Scientist: Which surface does this minibinder cover on the bacterial EndoU nuclease domain-containing protein from Pseudoleptotrichia goodfellowii?

The target is: MKGDKVKVTGGHSTQNGIVVEEKLQEFPGGSYEAKIKIPNPNNPNEYLSKSNNGGKSTMFPDHWTENRIKVEIDSILKNPNNKVGDNVWVGRSSTGVVIRVIYREGKVITAYPIDPKQIVK

The starting binder is: SREFDKMLDDIVDMMMKNPGLTREQLLNMFRELEAERGIPRKDQRRWLDMFADILDDMMESVQELMRERLQ

Structure prediction before any mutation:
Amino acid sequence: MKGDKVKVTGGHSTQNGIVVEEKLQEFPGGSYEAKIKIPNPNNPNEYLSKSNNGGKSTMFPDHWTENRIKVEIDSILKNPNNKVGDNVWVGRSSTGVVIRVIYREGKVITAYPIDPKQIVK
Amino acid sequence: SREFDKMLDDIVDMMMKNPGLTREQLLNMFRELEAERGIPRKDQRRWLDMFADILDDMMESVQELMRERLQ
């Protein structure tokens, strides 16, 4: 069941069918960077290599459901201290996962975990 | 970084004003912003890769927003 699924996190959660080929780095709170493969929408028995960023993606913790991701994004958006631009928030989840959220006109444009070192003044 | 976030702001604003921009055009605009803002060369490729990683999702979301506006 997906409801109004968070399409903007599709390549960042193993709950969306993303296969982790190799975990490269773990971050505080359980997010991580990994080489991944994405299911082929035209052939369900086939996976595609990600072409961008050397095949790498940052991943939410594997146990985070779509609802958990949505709750954490909402919490980040409600704290004005997380706002770093007109359309960009960066904040920590309740368990320390650092998330960048791009948000405009009431819509989450995209959201994904980032390396905490990217929080540079 | 602060500069990366500002560049994302600029790109979102441009996408909202010009919803017909292609993926390649948006990538080129990002490169131009990197040059204009004096982003060190050691960061330019990494930042472009980070942007490219989220660009398709951004384009889909912006197109959905634009469709909702026309209602």

Colleague: Its first and third helices cover strands bearing hydrophobic and basic side chains, along with neighboring polar loops. The structures and binding effects, however believable, are computed rather than measured.

Scientist: What comes of giving the binder phenylalanine in place of Leu8 and isoleucine in place of Leu65?

Colleague: It ranks far worse than the start and has no reliable placement. Leu8 originally grazes the target's Val88, Arg100 and Ile102, while Leu65 rests against target Lys107. Extra bulk or branching near the helix backbone may spoil the fit.

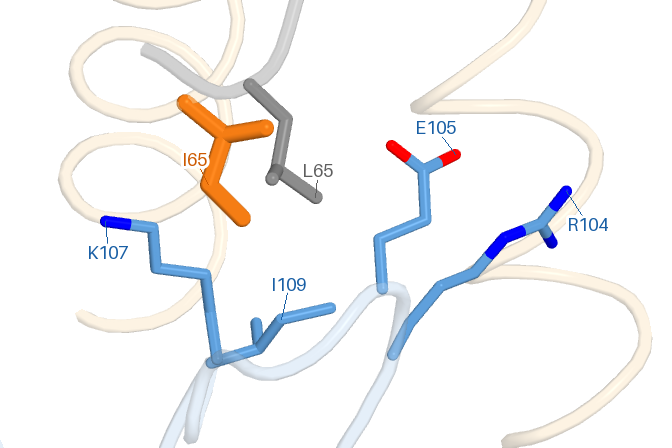
Isoleucine in place of Leu65, with the old side chain gray, the new one orange, and target Arg104, Glu105, Lys107 and Ile109 blue. The close-ups each come from a single predicted structure, whose polar contacts are dashed; only those that persist from model to model count as bonds in the text.

Scientist: And phenylalanine in place of Ile54, with glutamate in place of Arg69?

Colleague: Predicted binding is about unchanged, so the start remains the running best. The binder shifts, and position 54 keeps target Tyr112 while trading Thr110 for Ile102. Salt bridges to target Glu105 and Lys107 disappear, perhaps offset by new hydrogen bonds from binder Asp9.

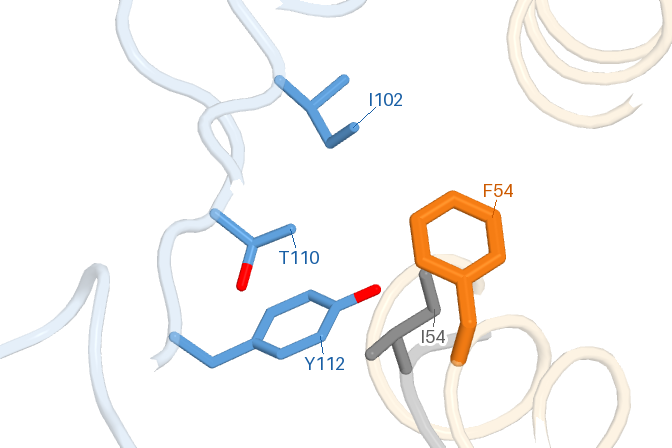
Phenylalanine in place of Ile54, beside target Ile102, Thr110 and Tyr112.

Scientist: What about glycine in place of Ser61?

Colleague: That ranks better and becomes the running best. Serine's hydrogen bond to the backbone of target Ile109 goes, and binder Val62 takes over from Met58 against that residue. Removing the side chain may let the helix settle more comfortably.

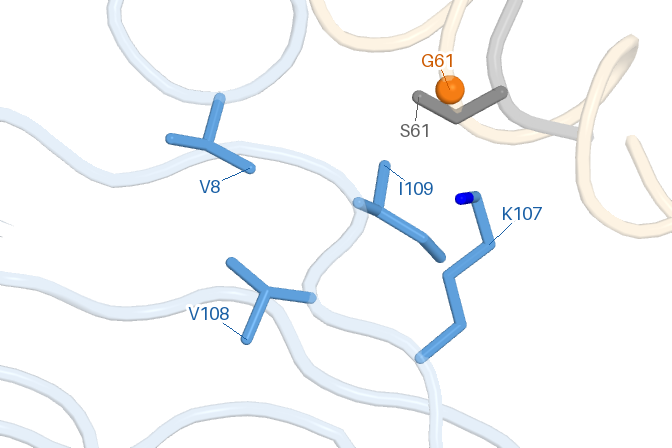
Glycine in place of Ser61, near target Lys107, Val108 and Ile109.

Scientist: Threonine in place of Asp9, together with tryptophan in place of Asp13?

Colleague: Predicted affinity falls sharply, and no dependable complex emerges. Asp9 hydrogen-bonds to the target's Asp86 and Asn87, and Asp13 pairs with target Arg104. Tryptophan cannot keep that salt bridge, and branched threonine may crowd the loop; either could be responsible.

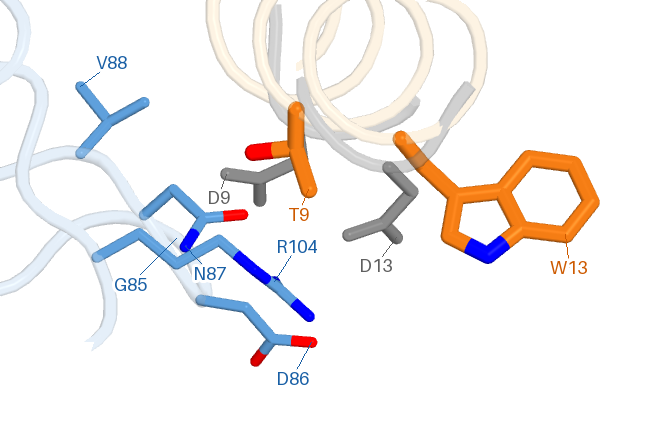
Threonine in place of Asp9 and tryptophan in place of Asp13, near target Asp86, Asn87 and Arg104.

Scientist: How about serine in place of Asp9 and lysine in place of Arg69?

Colleague: Predicted binding is stronger, and both carry forward. Serine still hydrogen-bonds to the target's Asp86 backbone and Asn87, adds a bond to Asn87 through its own backbone, and removes a negative charge beside Asp86. Lysine preserves the salt bridge to target Glu105. Reduced repulsion is plausible, though this step cannot divide the credit.

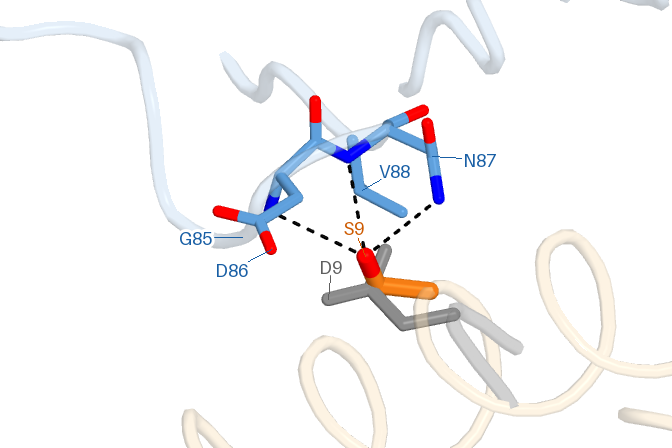
Serine in place of Asp9, beside target Gly85, Asp86, Asn87 and Val88.

Scientist: What does isoleucine in place of Ser9 do?

Colleague: It ranks far below the running best, with no trustworthy placement. Isoleucine lacks serine's hydroxyl and presumably pushes hydrophobic bulk against loop groups that need hydrogen bonds.

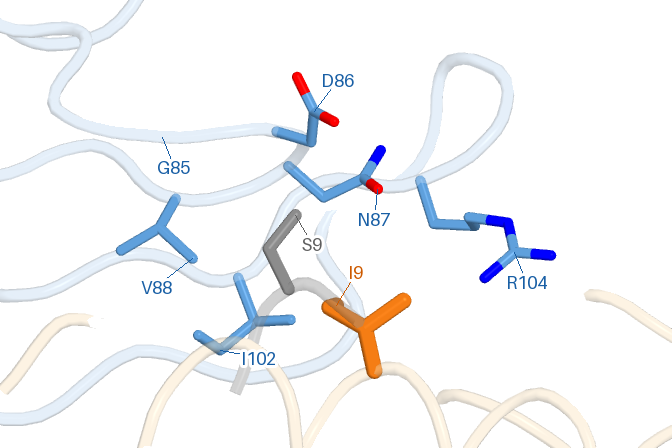
Isoleucine in place of Ser9, with target Gly85 through Val88, Ile102 and Arg104.

Scientist: And leucine in place of Ser9?

Colleague: Predicted affinity is much lower, and the binding arrangement is uncertain. Leucine branches farther from the backbone than isoleucine, so size or lost hydrogen bonding seems a likelier problem than where the branch sits.

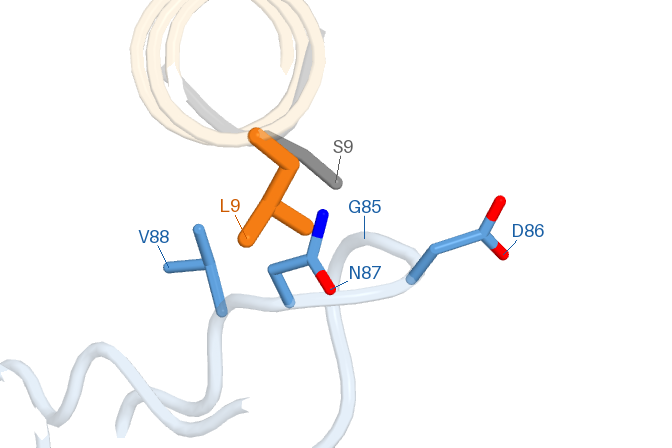
Leucine in place of Ser9, overlaid on the earlier design's pose beside target Gly85 through Val88.

Scientist: Glutamate in place of Ser9?

Colleague: Predicted binding is far weaker, without a convincing complex. Glutamate would restore negative charge near target Asp86, but the shorter aspartate is accommodated here, suggesting that length matters too.

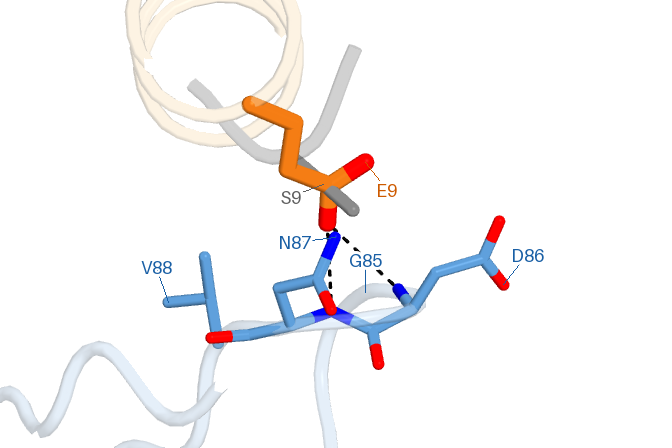
Glutamate in place of Ser9, near target Gly85 through Val88.

Scientist: What happens with methionine in place of Lys6 and lysine in place of Leu65?

Colleague: The design ranks much worse and cannot be placed with confidence. Lys6 only brushes target Val84, whereas Leu65 nestles against the target's Arg104, Glu105 and Lys107. A positive charge beside two basic residues may be costly, though methionine could contribute.

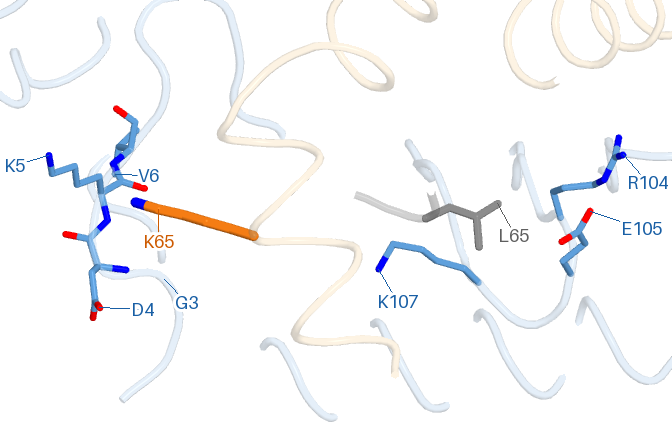
Lysine in place of Leu65, overlaid on the earlier design's pose near target Lys5, Arg104, Glu105 and Lys107.

Scientist: Alanine in place of Ser9, plus serine in place of Glu64?

Colleague: Predicted affinity falls steeply, leaving the pose unresolved. Alanine removes the hydroxyl facing the target loop, and serine cannot reproduce Glu64's salt bridge with target Lys107. Either loss might explain it.

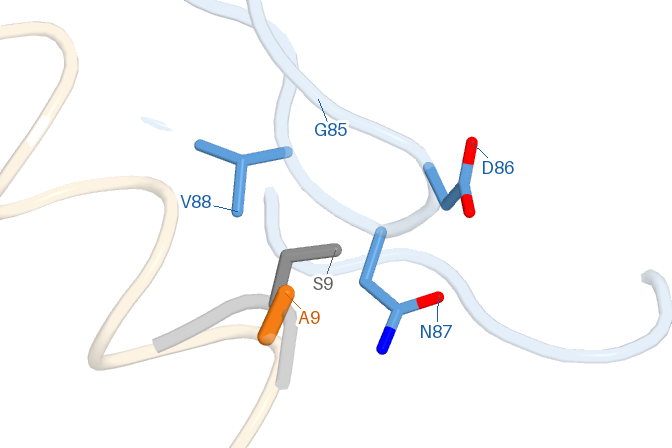
Alanine in place of Ser9, beside target Gly85 through Val88.

Scientist: And glutamate in place of Trp47, with serine in place of Gly61?

Colleague: This pair ranks far worse, with no credible placement. Trp47 has no consistent target contact but may support the binder's fold. Serine restores a side chain where glycine skims the target's Lys107 and Ile109.

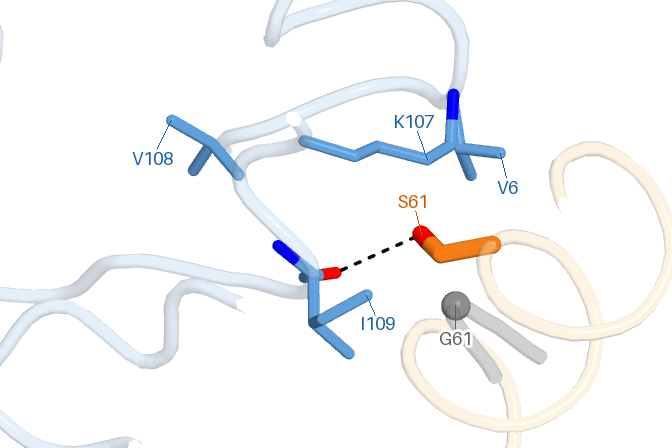
Serine in place of Gly61, near target Val6, Lys107, Val108 and Ile109.

Scientist: What of asparagine in place of Ser1 and tyrosine in place of Asp5?

Colleague: Predicted binding is much weaker, and the complex is poorly defined. Ser1 makes a backbone hydrogen bond with target Gln118, while Asp5 lies against the target's Val84 and Val88 and pairs with Arg100. Losing that charge pair could hurt, but the substitutions are not separated.

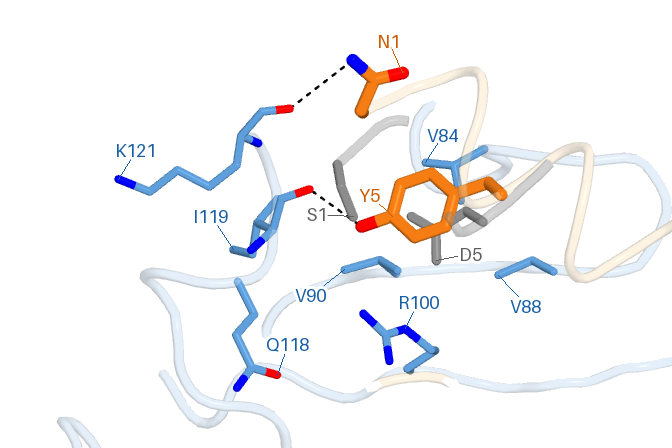
Asparagine in place of Ser1 and tyrosine in place of Asp5, near target Val84, Val88, Arg100 and Gln118.

Scientist: How does serine in place of Gly61 fare alone?

Colleague: It ranks far worse. The hydrogen bond to target Ile109's backbone returns, as does binder Met58's contact there, and binder Asp49 meets target Asn53. However, binder Ser9 and Glu64 lose their packing against target Gly85 and Lys107, respectively. A local bond seems to cost fit elsewhere, and this substitution could suffice to explain the step that also replaces Trp47.

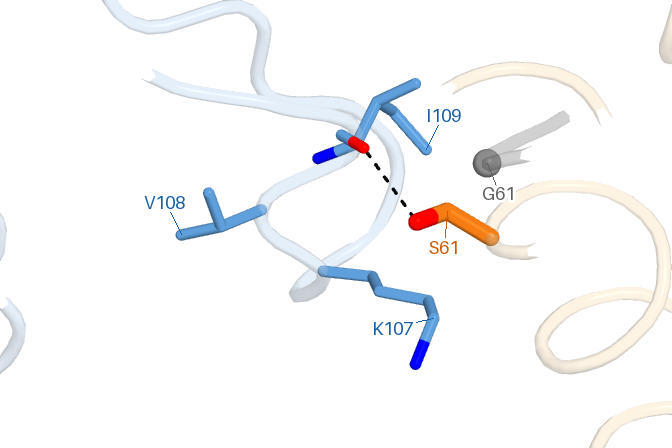
Serine in place of Gly61, beside target Lys107, Val108 and Ile109.

Scientist: Isoleucine in place of Met14 and alanine in place of Met29?

Colleague: Predicted affinity rises, making this the running best. These positions, in the first and second helices, make no lasting target contact before or after, so the contacts do not explain the gain.

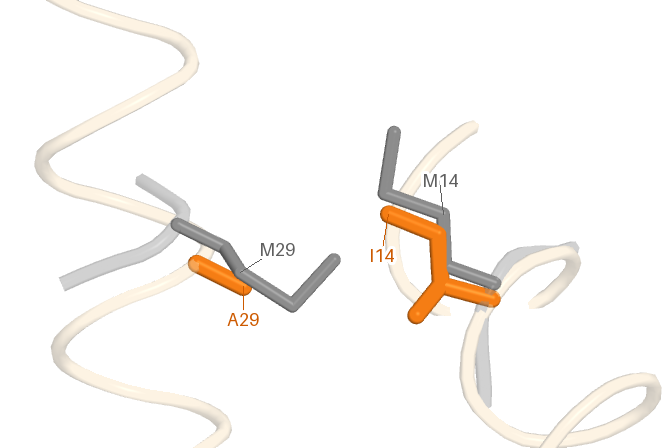
Isoleucine in place of Met14 and alanine in place of Met29, with no target residue close enough to draw.

Scientist: What about proline in place of Leu8 and glutamine in place of Glu64?

Colleague: Predicted affinity is far lower, with no reliable pose. Proline may break the first helix where Leu8 lightly meets the target's strands. Neutral glutamine also forfeits Glu64's salt bridge, now with target Lys7.

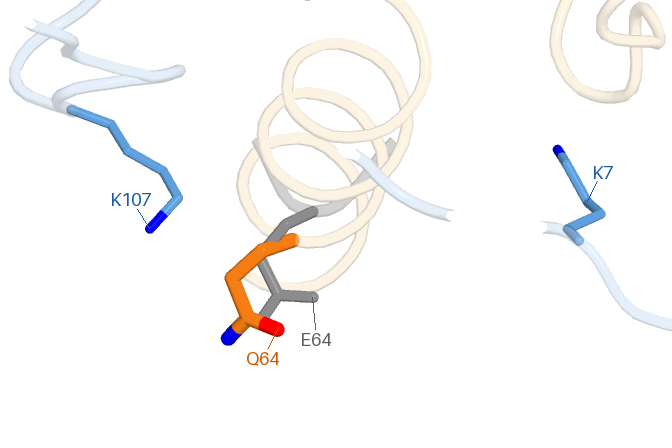
Glutamine in place of Glu64, beside target Lys7 and Lys107.

Scientist: And proline in place of Glu3?

Colleague: It ranks about level and is not kept. Neither residue steadily engages the target, and proline is generally easier to accommodate at the beginning of a helix.

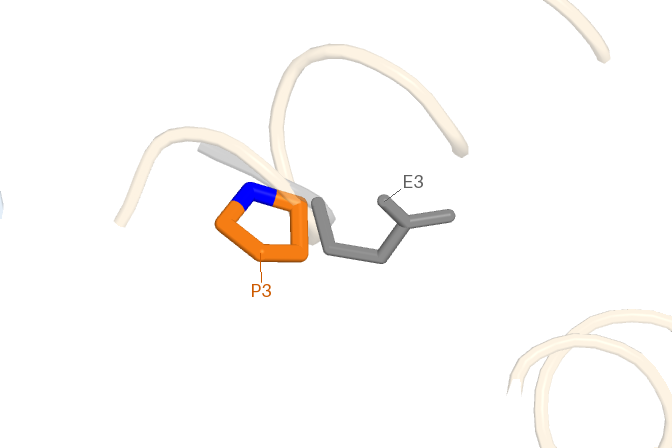
Proline in place of Glu3, with no target residue near enough to show.

Scientist: Which design comes out best overall?

Colleague: The one carrying Ser9, Ile14, Ala29, Gly61 and Lys69, which ranks far better than the start and has a confidently predicted interface.

Its sequence is: SREFDKMLSDIVDIMMKNPGLTREQLLNAFRELEAERGIPRKDQRRWLDMFADILDDMMEGVQELMREKLQ

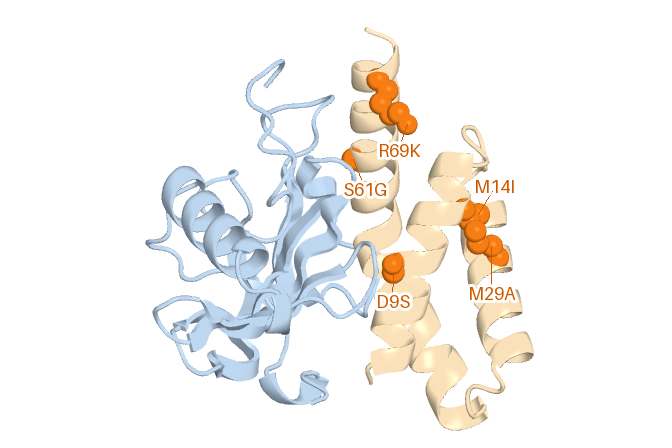
The final complex, with the target pale blue, the binder pale orange, and side chains differing from the start as orange spheres.

Scientist: So what does this target want from a binder?

Colleague: The predictions favor a short hydrogen-bonding side chain at binder position 9, with serine facing the target's Gly85 to Asn87 loop, and glycine at 61 beside target Ile109. Around these, the binder's hydrophobic Phe4, Val12, Ile54, Met58, Val62 and Leu65 cover the strands.

The favored design also matches charges. Binder Asp5, Asp13 and Asp53 pair with target Arg100, Arg104 and Lys50, and binder Glu60, Glu64 and Glu68 with target Lys5, Lys7 and Lys107. Binder Lys69 meets target Glu105. No step isolates these individual hydrophobic or charged contacts.

The clearest things to avoid are long or bulky side chains at 9 and serine at 61. From paired substitutions, the predictions more tentatively favor keeping the acids at 5, 13 and 64, retaining leucine at 8 and 65, and leaving proline out of the middle of the first helix.